# Side-chain changes in a minibinder against a grapevine cystatin

The target was a cystatin domain-containing protein from Vitis vinifera.

Target sequence: MAHTQAIRWTKVQDVEEKHIQELGEYAVEEQNKKENWNLEFEKVSMGWFQHLAGNIYKLHIKADLAGTSGDYEAIVWKKHNQCNELMSFQEL

Starting binder sequence: QTVIEQIEELMKTQNFSTSLRILLRSLIKGNTSIKVRDAAFSLIEEGSEVATEEEKKHYKALFLAVLELGDIYEAAAEAAAAKKKKNQ

Modelled complex:
């Protein structure tokens, strides 16, 4: 065990868990609201987290835009008070 | 533009607290302490809660830059560890 804890993304073991899929849904809904996009959430395909100021999640999301499925990356901050904030959302 | 330059530019142009500035300078100089990083993110949260909408965009940019800096330091540490194993 290192004297200084290394900061590493920890891979989500079971991305199919409800709470992970709900974070992906949140990210798509928030992106649509903020930027007037019309994405339809399909699933979170991969995810990672770090225990910093709550939890910071990096999610790879499949979502449909006008009949075309795309891959996206979202950074979602789940704060200590359990409120979520979408920090970034970008096409892969 | 490097992530360090992004953090420096934000510190130059924004009114971050003295405590946050101290932590950011430490991080830029290579500090990898999880306690320092956690404190920096907590101060970003605190500042953003009372910020104007314009100011919140800068806190969000800072958040992402500090997060990326951590990824960069971790990648460098992994590369250095791999090189040491080869040279033994």
């Amino acid at each position: 065990m290192a004297h200084t804890q290394a900061i590493r993304w920890t891979k989500v073991q079971d991305v199919e868990e409800k709470h992970i899929q709900e974070l992906g849904e949140y990210a798509v809904e928030e992106q649509n609201k903020k930027e007037n996009w019309n994405l339809e959430f399909e699933k979170v395909s991969m995810g990672w987290f770090q225990h910093l100021a709550g939890n910071i999640y990096k999610l790879h999301i499949k979502a449909d835009l006008a009949g075309t499925s795309g891959d996206y990356e979202a950074i979602v901050w789940k704060k200590h008070n359990q409120c979520n904030e979408l920090m970034s959302f970008q096409e892969l | 533009q490097t992530v360090i330059e992004q953090i420096e530019e934000l510190m130059k142009t924004q009114n971050f607290s003295t405590s946050l500035r101290i932590l950011l300078r430490s991080l830029i100089k290579g500090n990898t302490s999880i306690k320092v990083r956690d404190a920096a993110f907590s101060l970003i949260e605190e500042g953003s809660e009372v910020a104007t909408e314009e100011e919140k965009k800068h806190y969000k940019a800072l958040f992402l830059a500090v997060l990326e800096l951590g990824d960069i330091y971790e990648a460098a540490a992994e590369a250095a560890a791999a090189k040491k194993k080869k040279n033994q």

All structures and effects on binding described here came from computational prediction and are plausible estimates, not measurements.

1. The change D71L, in the binder's fourth helix, was predicted to weaken binding greatly. The aspartate had both touched and hydrogen-bonded to target W9, a loop residue. Leucine lay against W9 and target R8 but could not form the bond, and binder L67 lost contact with target I75. The added nonpolar contact apparently did not make up for these losses, and the starting design was kept.

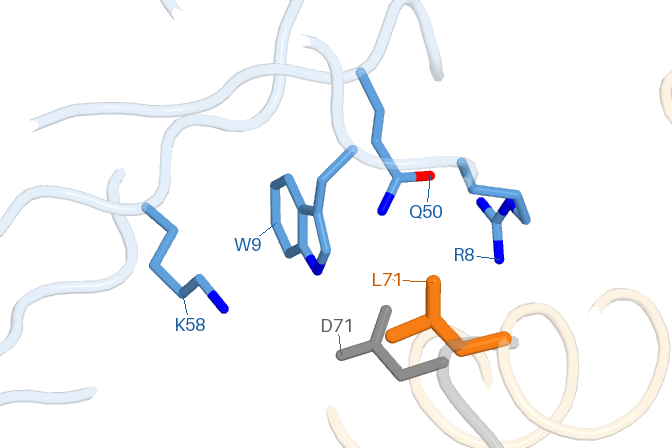
D71L is shown with target R8, W9, Q50 and K58, with the old side chain in gray, the new one in orange and target residues in blue. Dashes in these pictures mark polar contacts in a single prediction; some don't hold up in repeat predictions, and the text doesn't count them.

2. E45D, in the binder's third helix, was predicted to be severely damaging. The glutamate had rested against target W77 and K79, whereas the variant could not be placed reliably on the target. Aspartate has the same charge but is one methylene shorter, which suggested that reach mattered here.

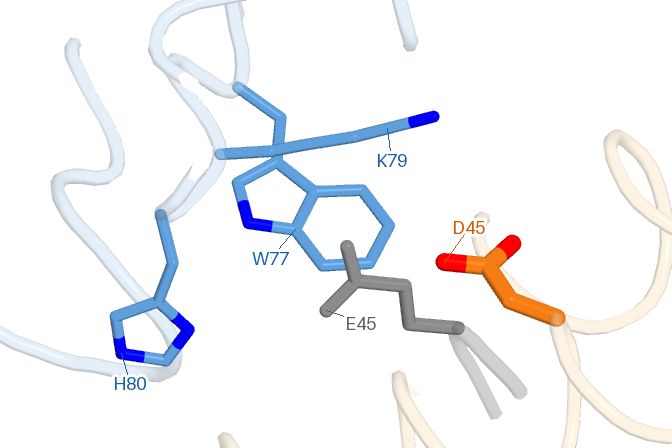
E45D is laid onto the earlier design's pose, beside target W77, K79 and H80.

3. Replacing binder L64 in the fourth helix with phenylalanine, L64F, was predicted to weaken binding. The ring kept the leucine's contacts with target strand residues M87 and S88 and also reached I75. However, binder L67 lost target I56 and I75, and binder K60 lost its hydrogen bond to the backbone of target L86. The larger side chain seemed to gain contact at its neighbors' expense.

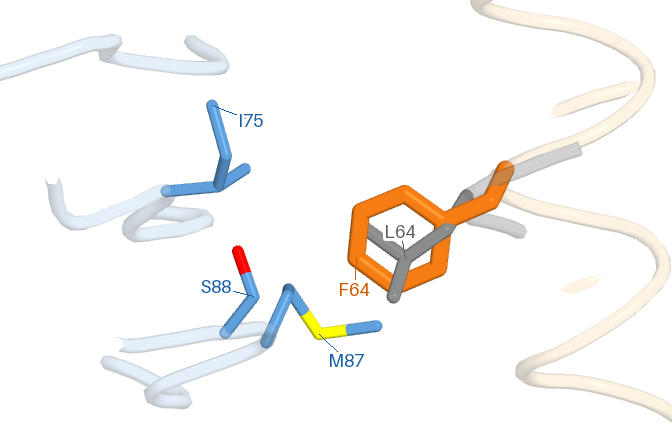
L64F is shown with target I75, M87 and S88.

4. For F63Y, also in the fourth helix, the prediction was much weaker binding. The phenylalanine had sat against a hydrophobic patch formed by target I56, W77 and M87. The variant gave no dependable model of the complex, so its contacts could not be read. One possible explanation was that the added hydroxyl was poorly accommodated on this nonpolar surface.

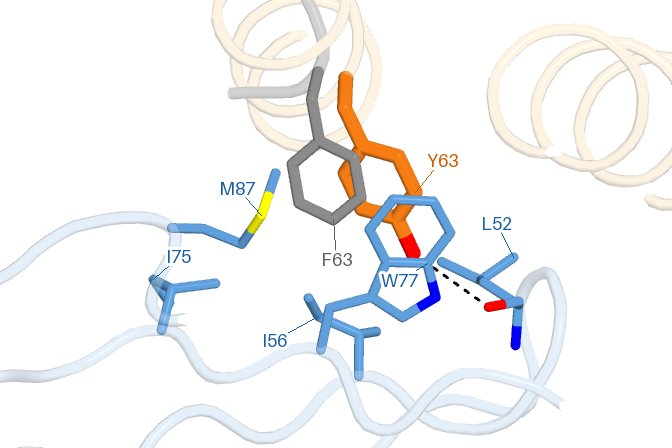
F63Y is shown with target L52, I56, I75, W77 and M87.

5. D71W was predicted to be highly damaging. The binder's new tryptophan touched target W9, but the hydrogen bond made by the aspartate was gone. Leucine and tryptophan had now both kept contact with W9 while losing that bond, suggesting that the site favored a small hydrogen-bond acceptor over additional hydrophobic surface.

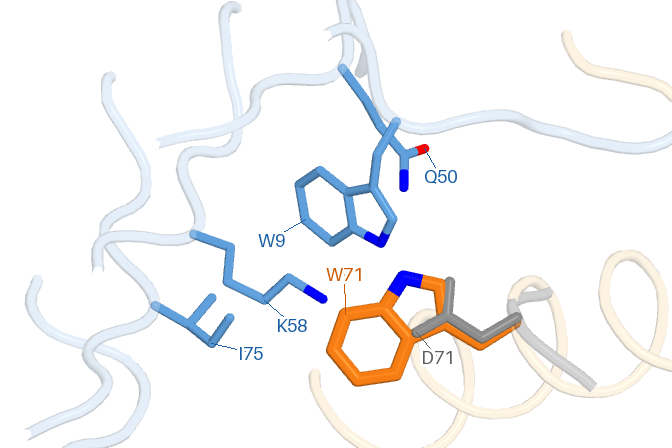
D71W is shown with target W9, Q50, K58 and I75.

6. A large loss of binding was predicted for L67Y. This leucine, one turn along the fourth helix from binder F63, had nestled among target W9, I56 and I75. With tyrosine, the binder's position on the target became uncertain. A long, rigid ring with a polar tip may have been a poor match for the space between these nonpolar residues.

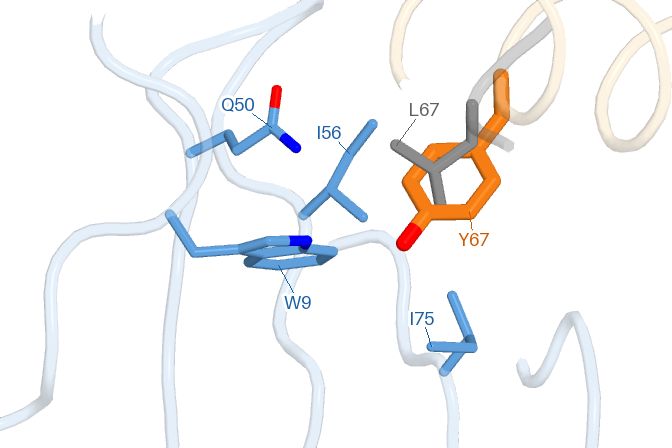
L67Y is shown with target W9, Q50, I56 and I75.

7. The change L64V was predicted to weaken binding. Valine still touched target M87 but no longer reached S88, and binder L67 lost target I75. Binder K60 gained a salt bridge to target E85, which was evidently insufficient compensation. Valine is shorter than leucine and less favorable in a helix, and either property could have contributed.

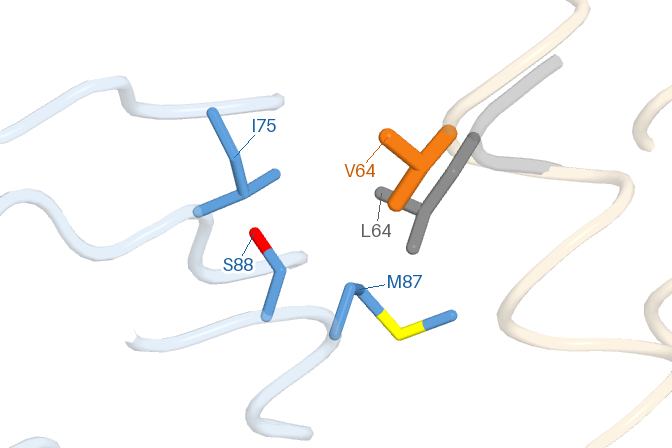
L64V is shown with target I75, M87 and S88.

8. F63M was predicted to be damaging. Methionine met the same target residues as phenylalanine, I56, W77 and M87, but the surrounding interface shifted. Binder D38 and K60 lost their hydrogen bonds to the backbone of target A53 and L86, respectively, while the gains included a salt bridge from K60 to target E85. A flexible chain perhaps seated the helix less precisely than a flat ring.

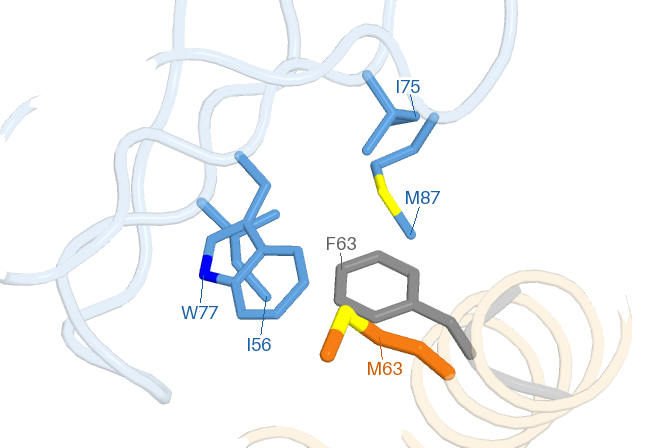
F63M is shown with target I56, I75, W77 and M87.

9. E78D, farther along the binder's fourth helix, was predicted to strengthen binding. Both glutamate and aspartate formed a salt bridge with R8 in the target's N-terminal loop, so the contacts did not explain the gain. The shorter side chain may have held its charge in place with less loss of freedom. This variant became the best design so far, and D78 was carried forward.

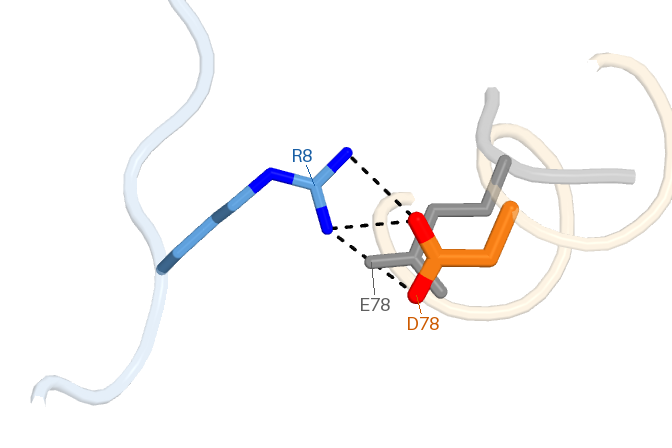
E78D is shown with target R8.

10. Made on the design carrying D78, F63E was predicted to weaken binding sharply. No credible bound arrangement emerged to replace the one in which phenylalanine covered target I56, W77 and M87. Burying a carboxylate against nonpolar side chains costs it water without supplying a compensating charge, a likely reason for the result.

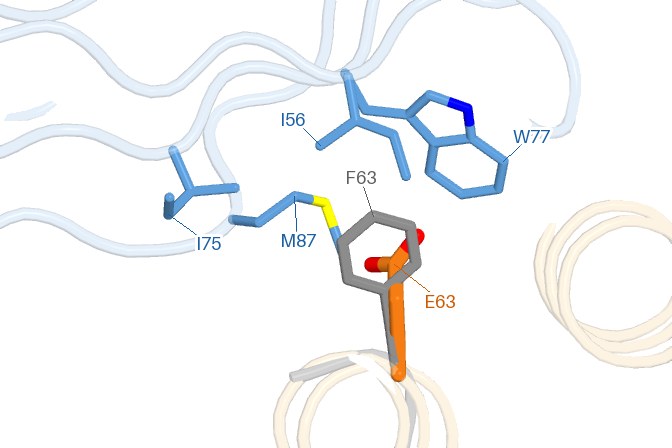
F63E is laid onto the earlier design's pose, beside target I56, I75, W77 and M87.

11. L67A was predicted to be very damaging. The leucine had bridged target W9, I56 and I75, and the alanine variant could not be docked with any certainty. A methyl group was probably too small to span these residues. Taken with the tyrosine variant, this pointed to a need for a nonpolar side chain of intermediate size.

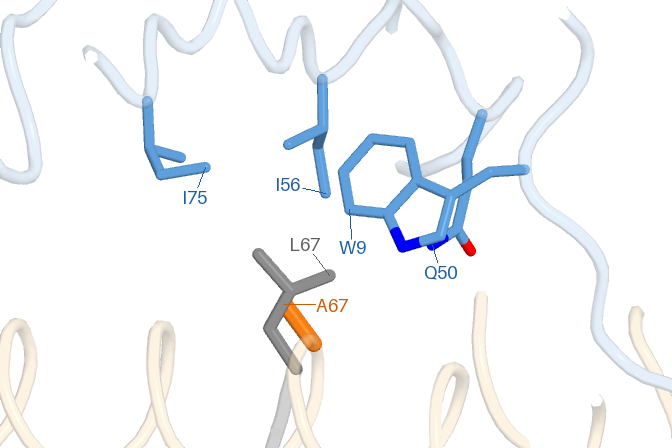
L67A is shown with target W9, Q50, I56 and I75.

12. With F63L, binding was predicted to be far weaker. Leucine retained target W77 and M87 but fell short of I56. Binder L64 picked up target I75 as binder L67 lost it, and binder I34 parted from target Q5. Hydrophobic character alone thus seemed insufficient at position 63, where the breadth of the ring probably mattered too.

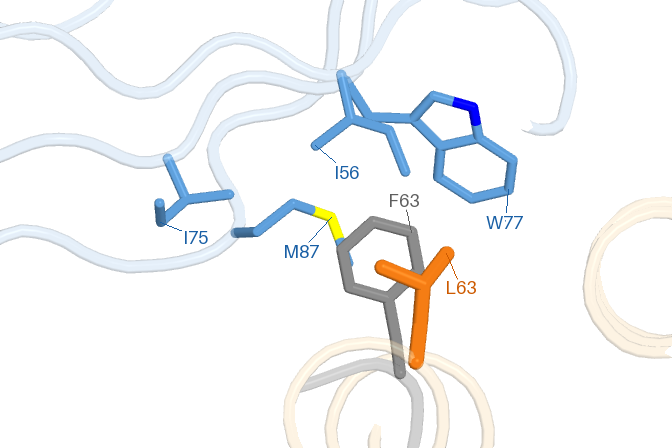
F63L is shown with target I56, I75, W77 and M87.

13. R37F, in the binder's third helix, was predicted to be advantageous. In the best design so far, the arginine had touched target I7 and L52, whereas phenylalanine touched only I7. New hydrogen bonds appeared elsewhere: the backbones of binder T32 and I34 paired with those of target I7 and Q5, and binder E74 bonded to the backbone of target W9. An uncharged ring beside I7 may have helped the target's N-terminal loop settle against the binder. F37 was carried forward together with D78.

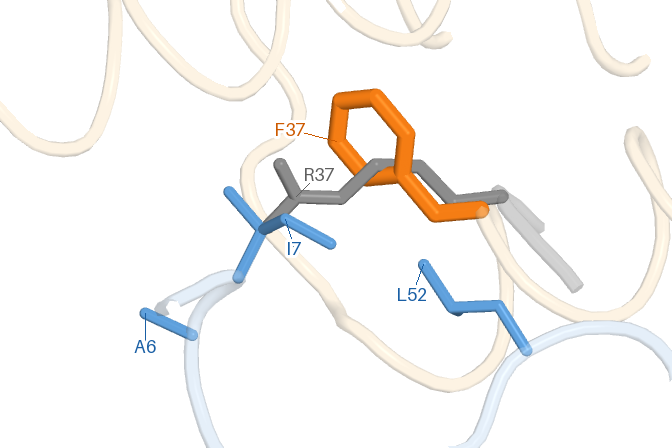
R37F is shown with target A6, I7 and L52.

14. On the design carrying F37 and D78, F63H was predicted to weaken binding greatly. Like leucine, histidine kept target W77 and M87 but lost I56, and binder L67 again lost target I75. Although flat and aromatic, its ring is smaller and more polar than that of phenylalanine, and it probably covered the hydrophobic patch less well.

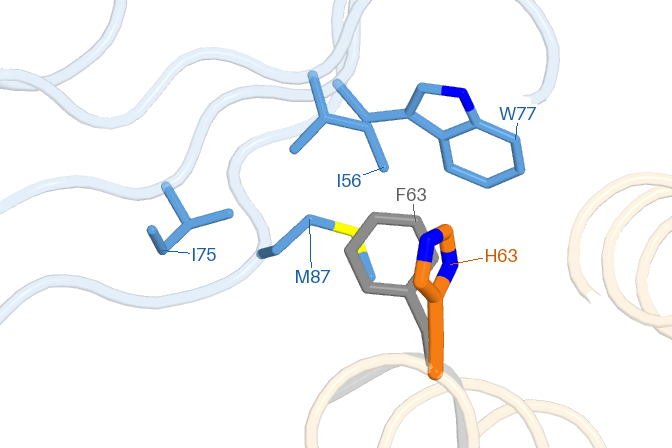
F63H is shown with target I56, I75, W77 and M87.

15. The prediction for L64Y was weaker binding than in the best design so far. The binder's tyrosine touched target S88 but gave up the leucine's contact with M87. Since phenylalanine and valine had also fared worse, the size and shape of leucine appeared to suit this part of the target's sheet.

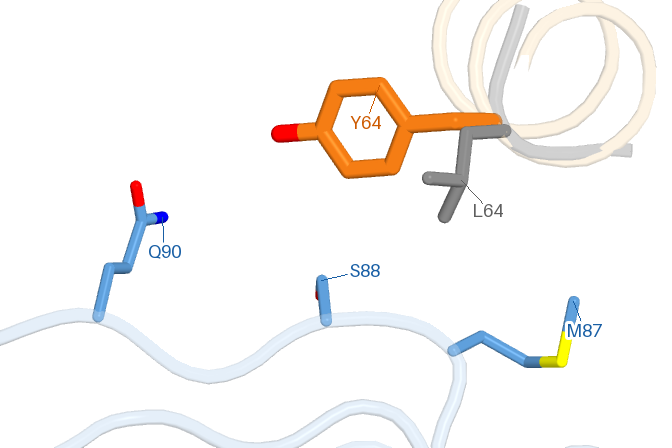
L64Y is shown with target M87, S88 and Q90.

16. F63Y, now combined with F37 and D78, was predicted to be damaging, though less so than in the starting design. This time a bound arrangement was retained, with tyrosine against the same target residues as phenylalanine, I56, W77 and M87. The contacts therefore did not explain the loss, although a hydroxyl in nonpolar surroundings remained a plausible cause. The change was not kept.

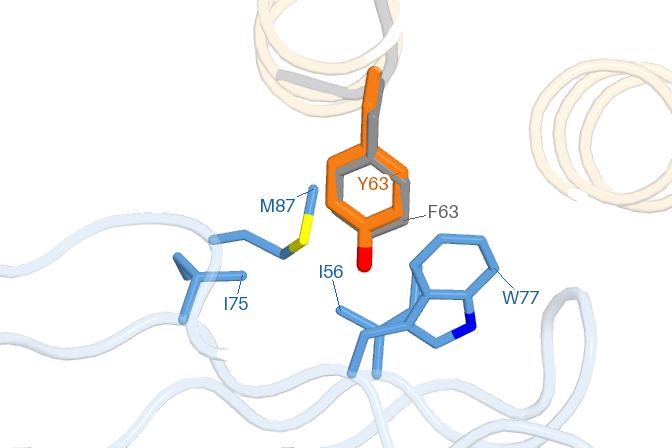
F63Y is shown with target I56, I75, W77 and M87.

The best design overall carried R37F and E78D. It was predicted to bind much more strongly than the starting design, and its interface was modelled with confidence.

Final binder sequence: QTVIEQIEELMKTQNFSTSLRILLRSLIKGNTSIKVFDAAFSLIEEGSEVATEEEKKHYKALFLAVLELGDIYEAAADAAAAKKKKNQ

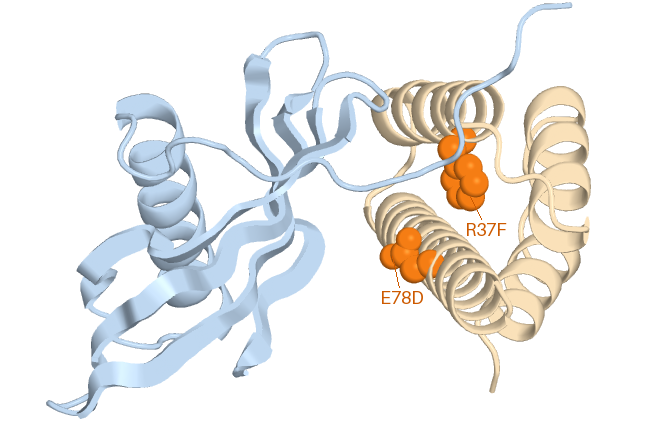
The whole final complex is shown with the target in pale blue, the binder in pale orange and the side chains that differ from the start as orange spheres.

Against this target, the predictions favored a closely fitted hydrophobic center on the binder's fourth helix: phenylalanine at 63 over target I56, W77 and M87, leucine at 67 among W9, I56 and I75, and leucine at 64 against M87 and S88. Binder F41, against target L52 and I56, extended this surface, and binder D38 and K60 bonded to the target's backbone, but these positions were not varied.

Along the target's N-terminal loop, the predictions favored phenylalanine at binder position 37 beside I7, accompanied by backbone pairing from binder T32 and I34. They also favored aspartate at 71 to hydrogen-bond with target W9, and aspartate at 78 to pair with target R8 alongside binder E74. Side-chain length had to be judged site by site, since position 45, near target W77 and H80, preferred the longer glutamate. The changes to avoid, by these predictions, were polar, charged or non-aromatic replacements at 63, larger or smaller side chains at 64 and 67, a shortened acid at 45, and hydrophobic residues that removed the hydrogen bond at 71.